# A helical minibinder against a rhodanese domain

A phenylalanine on a strand near the start of the chain marks this site, among nonpolar residues and glycines flanked by glutamate-bearing helices. The target is a rhodanese domain-containing protein from an Alphaproteobacteria bacterium, and the binder has 64 residues. All structures and binding outcomes here are predictions, with nothing measured.

Target sequence: MKFIKPKDLTEKSFILDVREEDEHKEESLEYNHILKPLKTLEPEIFIKEHKLSGDETINIICSSGGRASEAAQMFEKHGYDNVAVVIGGMIEADYEGVPIVRN

Starting binder: QASKEELEELKEELEELEEIYYEFFPIYANIVAYGSDDDRREAKAIQKAITMRKLELRRMIKAN

Predicted structure:
Amino acid sequence: MKFIKPKDLTEKSFILDVREEDEHKEESLEYNHILKPLKTLEPEIFIKEHKLSGDETINIICSSGGRASEAAQMFEKHGYDNVAVVIGGMIEADYEGVPIVRN
Amino acid sequence: QASKEELEELKEELEELEEIYYEFFPIYANIVAYGSDDDRREAKAIQKAITMRKLELRRMIKAN
């Protein structure tokens, strides 16, 4: 798996948020992203649903990086190796000044 | 309220802890993904301790 610092995310990044819905309601990235809680994530279905060809890096974020690392392993197990874990998750994204929506 | 010297010491500790955090994060992530249950538990505990201290330092510095 690869790693990306939150500050290196852009509005063009393909971002998968694997947090729970209640966490996402409280705060989320301004950048376009897909919310799919880790417990509901099925990599083969996700890849097909989003027409991912392997050229697209899936940038995976959670609160602090644990769940994102689990999700990255799940994608790699199913043959999708172009994955990057966002270092430190939403906690580091907030600190690094990545645009965040709060409710 | 912290003195100027105390605030500088907190900032230095935070800088060192940030370096440790970024060096450890790939190790942590690979253990979470591919490690044994025991190794995952230990790695998660270490990551939590580092993160909690980082957040504490950030809060203390912001308050001054």

The binder's first helix lies across target F3, I87 and G66, while its second reaches target E70, E92 and Y95. Edits always name binder residues, and the partners they touch are the target's. Each round builds on the running best and is compared with it.

## The patch around target F3 and I87

Round 1 combines Y22V and F25W. Binder Y22 rests against K5 and I87 and hydrogen-bonds to E96, while F25 covers F3, G65, V85 and I87. The result is a large predicted loss. Valine holds no steady contact, and tryptophan trades V85 for S64 and G88, suggesting that the larger ring sits differently in the patch.

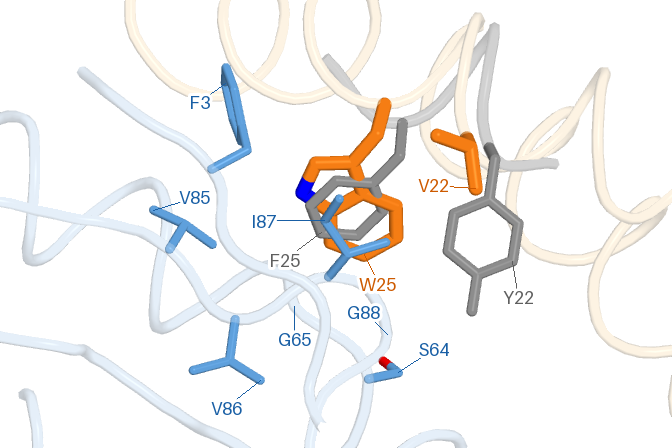
F25W and Y22V near target F3, V85 and I87, with old side chains gray, new ones orange and target residues blue. In every panel, a dashed line is a polar contact in that particular model; the description keeps to bonds found in a majority of the models.

Round 2 replaces the same two rings through Y22E and F25D. Computed binding drops sharply. The binder adopts another pose, in which neither acid keeps a steady contact. Burying a carboxylate on this nonpolar patch is probably too costly.

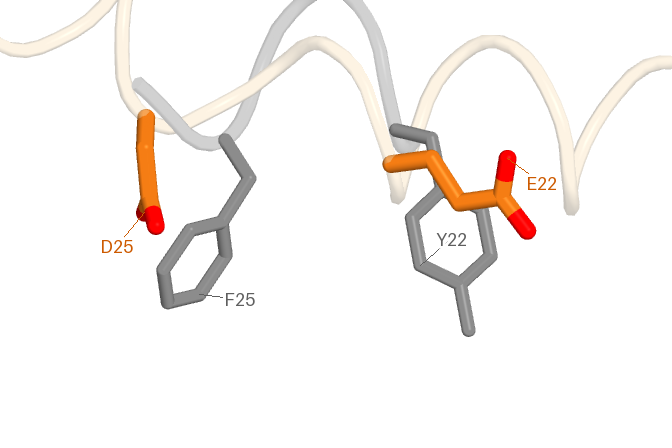
F25D and Y22E, with the old binder laid onto the new pose and no target residue near enough to draw.

Round 3 tries F25L and P26Q, at two binder residues that both touch F3. The pair is predicted to be strongly deleterious. No reliable pose emerges, so any explanation is tentative, but losing ring and proline together may remove the shape that fits F3.

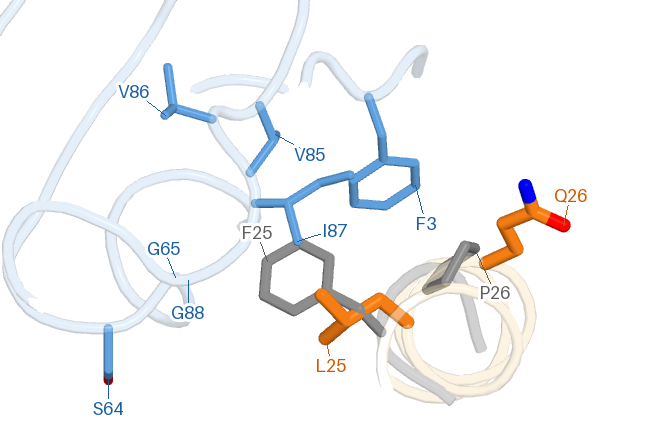
F25L and P26Q near target F3, V85 and I87.

## The flanks of the first helix

Round 4 brings Y21K and V32T. Binder Y21 lies against G88 and E92, and V32 against G66, S69 and E70. Predicted affinity decreases greatly. Lysine forms salt bridges with E92 and E96, while threonine loses E70. Exposed ion pairs may be poor compensation for nonpolar packing.

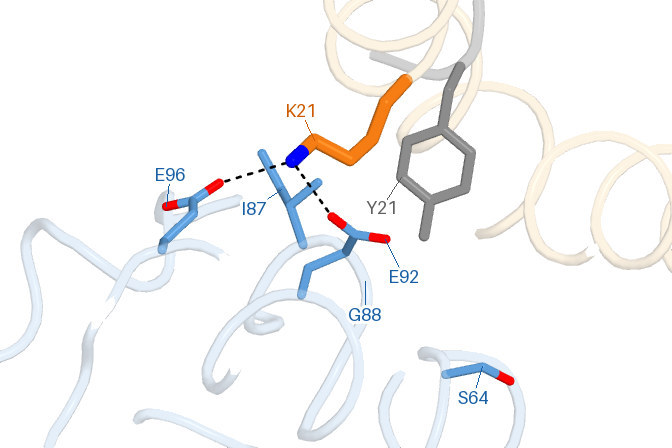
Y21K among target I87, G88, E92 and E96.

In round 5, A33Q changes an alanine touching Q73, and K54Q a lysine paired with E92. This design underperforms badly in silico. Binder Q33 meets S69 and E70 instead, Q54 only grazes E92, and F25 slips off V85. The longer side chain at 33 may displace the helix.

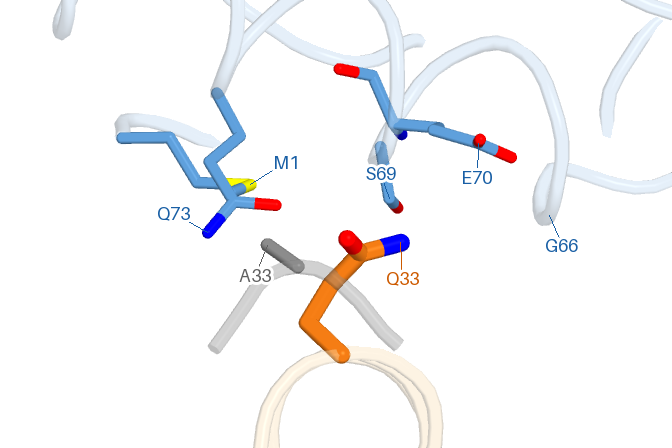
A33Q beside target S69, E70 and Q73.

Round 6 pairs Y22N, at the tyrosine on K5, I87 and E96, with Y28L, at a tyrosine that lies on G66 and hydrogen-bonds to its backbone. Computed binding goes down. Asparagine hardly reaches I87 and leucine finds no lasting partner. Glycine leaves its backbone exposed, which plausibly suits a flat ring with a hydroxyl.

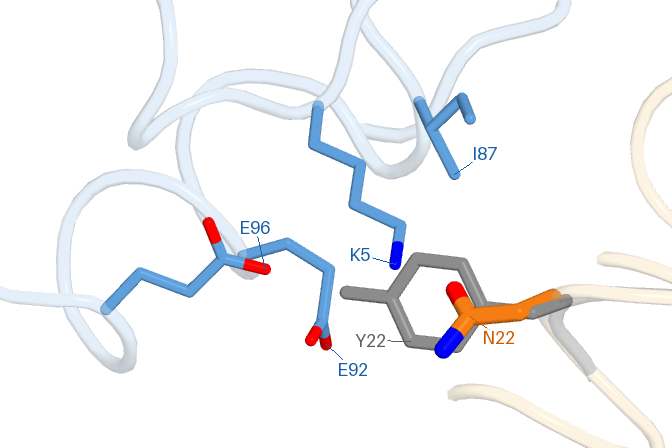
Y22N near target K5, I87 and E96.

## The acidic edge and the Q73 helix

Round 7 makes E18Q and Q47H. Binder E18 sits near the like charge of E92, and Q47 just brushes S64. The pair is predicted to be beneficial and becomes the running best. Glutamine hydrogen-bonds to E92, histidine packs against S64, and binder Y21 gains I87. Relieved repulsion and added packing could both contribute.

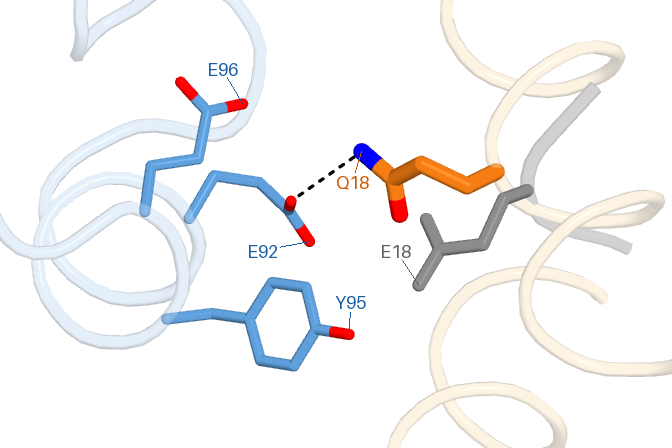
E18Q facing target E92, Y95 and E96.

Round 8 joins F25W, on the central patch, with Y34H, where tyrosine touches M1 and Q73 and hydrogen-bonds to E76. Predicted affinity decreases steeply. Tryptophan keeps the old partners and adds G88, but histidine contacts only Q73. Binder Y28, A29 and V32 each lose a contact, as though the bulkier ring lifts the helix.

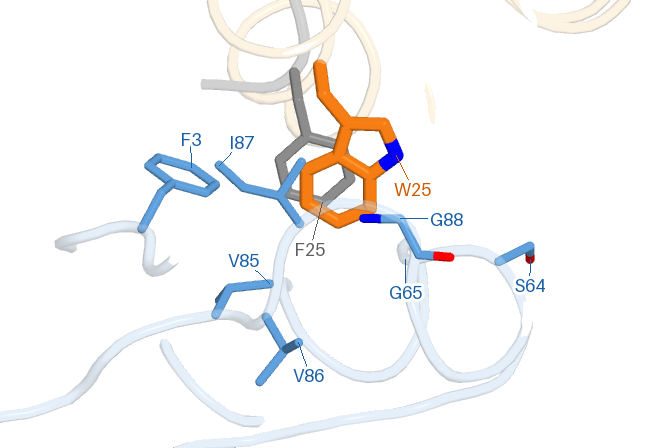
F25W over target F3, G65, V85, I87 and G88.

Round 9 tests Y34I and K54H, replacing the binder's links to E76 and E92, respectively. A large predicted loss follows. Isoleucine retains only Q73, histidine lies against Y95, and binder R58 also loses its bridge to E92. Weakening both ends of the interface at once may be the cause.

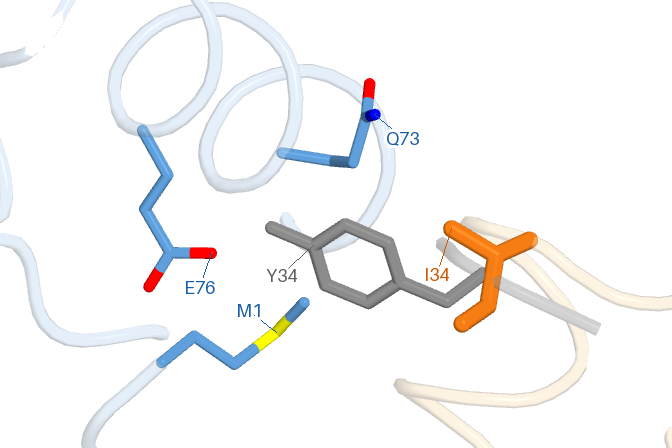
Y34I near target M1, Q73 and E76.

Round 10 applies A29G to an alanine on F3, and R58E to an arginine that bridges to E92 and leans on Y95. The combination is predicted to be neutral and is not kept. Glycine makes only faint contacts, while glutamate still touches Y95. The lost salt bridge seems dispensable here.

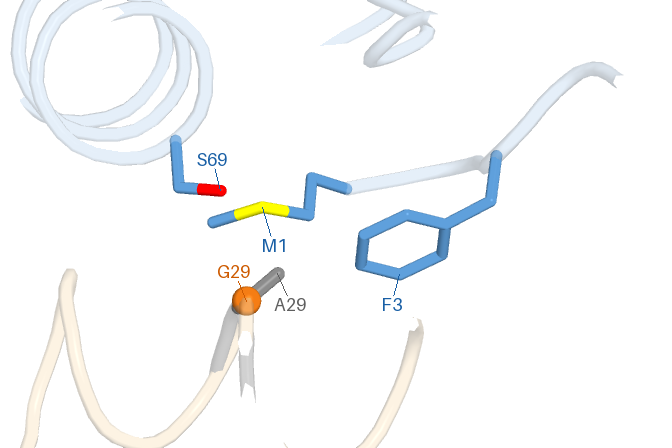
A29G near target M1, F3 and S69.

Round 11 introduces Q18K and V32H, where glutamine hydrogen-bonds to E92 and valine touches S69. The design underperforms in silico. Lysine pairs with E96, and histidine meets G66 and hydrogen-bonds to E70, but binder Y21 loses E92 and Y22 its bond to E96. The new polar links may merely displace existing contacts.

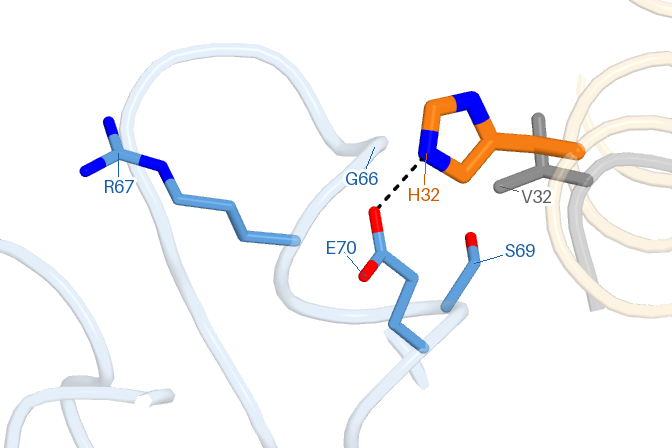
V32H beside target G66, S69 and E70.

## Positions facing target K5, E92 and E76

Round 12 makes Y22L and K54M, at the tyrosine on K5, I87 and E96 and the lysine bridging to E92. Predicted affinity increases, and both edits enter the running best. Leucine keeps K5 and I87, methionine scarcely meets E92, and binder Q18 loses its hydrogen bond. Nonpolar packing appears sufficient at 22, though the contacts do not explain the gain.

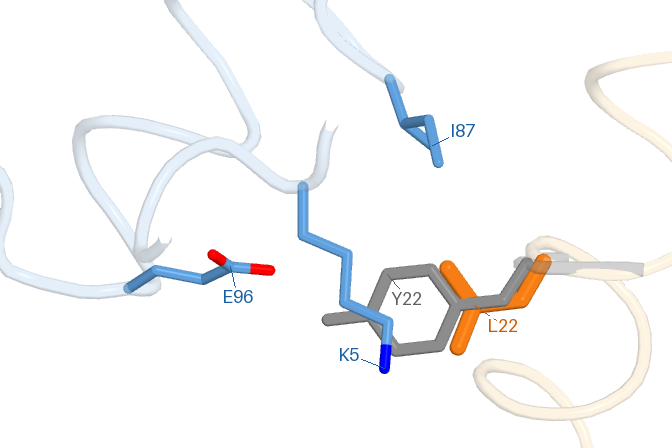
Y22L beside target K5, I87 and E96.

Round 13 combines L22E and Y34F. Binder L22 touches K5 and I87, while Y34 touches Q73 and bonds to E76. The outcome is a predicted loss. Glutamate pairs with K5 but leaves I87 and sits near the like-charged E96. Phenylalanine touches M1 and Q73 but has no hydroxyl for E76. Either change could be responsible.

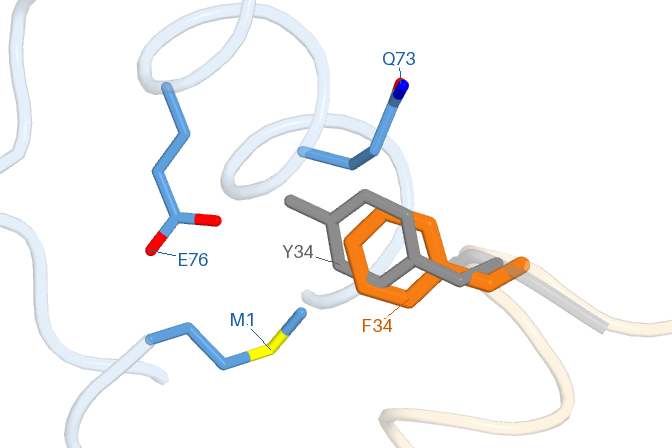
Y34F near target M1, Q73 and E76.

Round 14 tries Q18H and R58K, where glutamine now skims Y95 and arginine engages E92 and Y95. Computed binding goes far down. Histidine contacts E92 and Y95, and lysine switches its bridge to D94. Binder L22 loses both K5 and I87, so the rearranged edge may pull it off the patch.

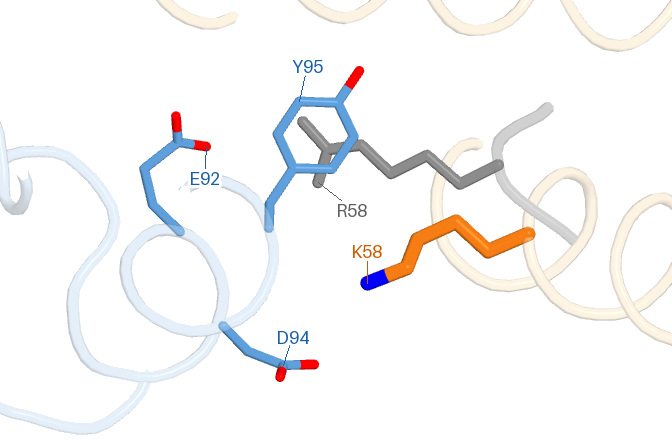
R58K among target E92, D94 and Y95.

In round 15, Q18L replaces the glutamine near Y95, and Y34R the tyrosine on Q73 and E76. Together they are predicted to be deleterious. Leucine hardly meets E92, while arginine keeps Q73 and bridges to E76. Binder V32 loses S69, hinting that a flexible cation seats this end less well than tyrosine.

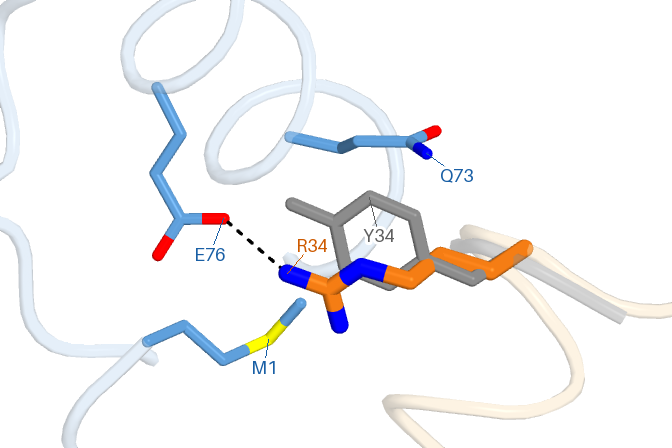
Y34R near target M1, Q73 and E76.

Round 16 makes P26H and A33I, at binder residues touching F3 and Q73, respectively. Predicted affinity decreases markedly. Histidine keeps F3 and isoleucine spreads over M1, S69 and Q73, but binder Y34 loses both Q73 and E76. As with glutamine, extra bulk at 33 seems to disturb its neighbors.

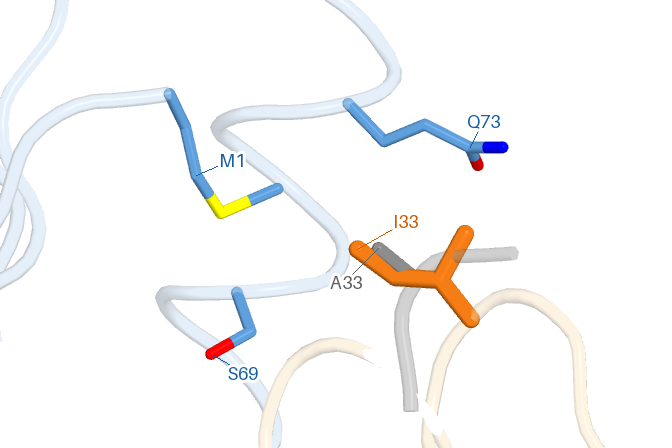
A33I against target M1, S69 and Q73.

Round 17 pairs Q18F, at the glutamine skimming Y95, with Y34R, at the tyrosine bonded to E76. Computed binding goes down. Phenylalanine lies against E92, and arginine touches Q73 without bridging to E76. Both arginine designs lose binder V32's contact with S69, which points to their shared edit without proving it.

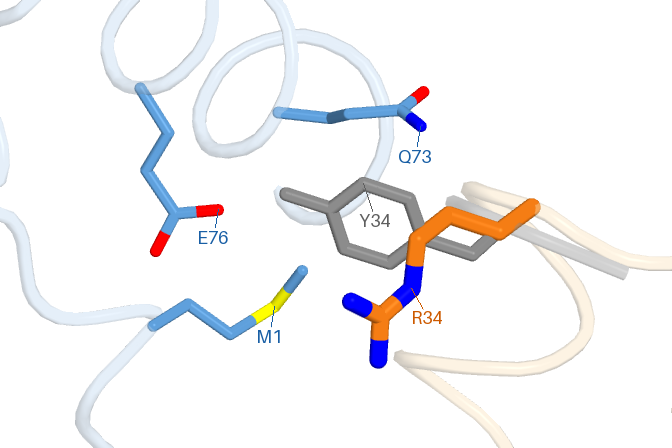
Y34R with target M1, Q73 and E76.

## Target K5 and the periphery

Round 18 tests L22V and K48D. Leucine touches K5 and I87, while binder K48 has no steady partner. Predicted affinity holds level, and the running best stays. Valine keeps only K5, and aspartate also lacks a partner. This tolerance suggests that F25W, more than the valine, drove the predicted loss in round 1.

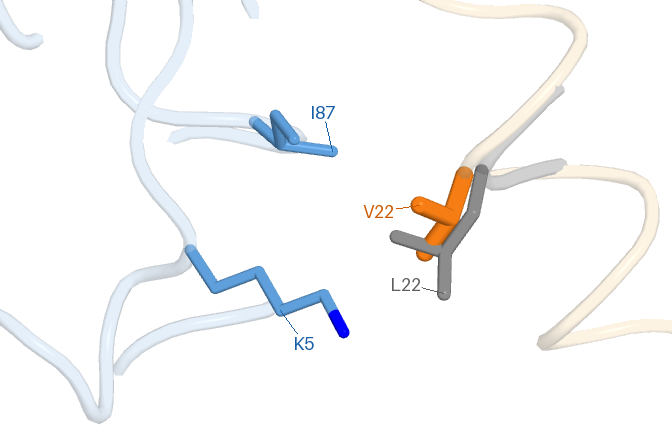
L22V near target K5 and I87.

Round 19 again makes L22V, at the leucine on K5 and I87, now with N30M, at an asparagine brushing M1 and F3. Computed binding is essentially unchanged, and neither edit is kept. Valine only grazes K5, while methionine rests against M1, so small changes in packing may offset one another.

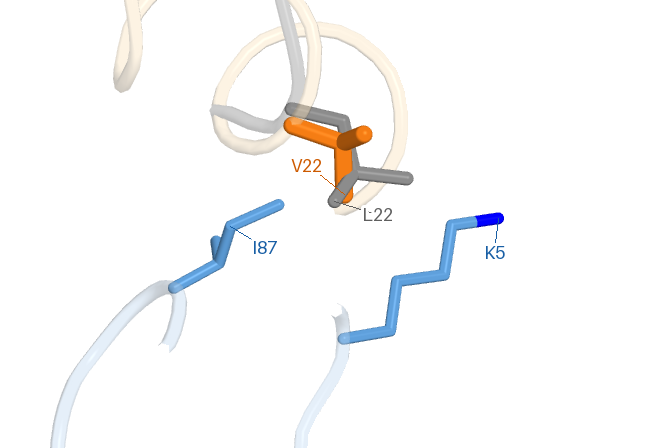
L22V alongside target K5 and I87.

## What the target wants

The overall best comes from round 12 and carries E18Q, Y22L, Q47H and K54M. It far outperforms the start in silico, with a confidently predicted interface.

Final binder: QASKEELEELKEELEELQEIYLEFFPIYANIVAYGSDDDRREAKAIHKAITMRMLELRRMIKAN

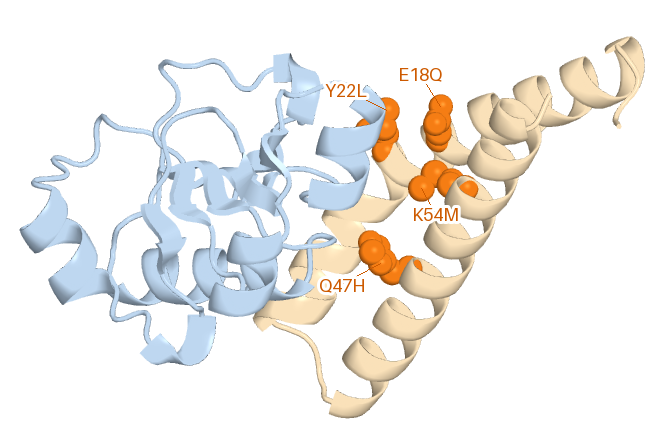
The final complex, with the target pale blue, the binder pale orange and side chains that differ from the start as orange spheres.

The predictions favor a nonpolar center, with binder F25 on target F3, G65, V85 and I87, and P26 beside F3. They favor tyrosines at binder 21, 28 and 34, facing target I87 and G88, G66, and Q73 and E76, respectively. Compact side chains suit binder 32 and 33, and leucine suits 22, where valine is tolerated.

At the edges, the preferred design has neutral glutamine at 18, methionine at 54, and histidine at 47, which packs against target S64 and hydrogen-bonds to its backbone. Binder R58 touches target E92 and Y95, though its salt bridge appears optional.

The predictions argue against replacing binder F25 or Y34, enlarging A33, putting an acid at 22, or adding cations simply to pair with target glutamates. Because every round changes two residues, these single-position preferences remain inferences.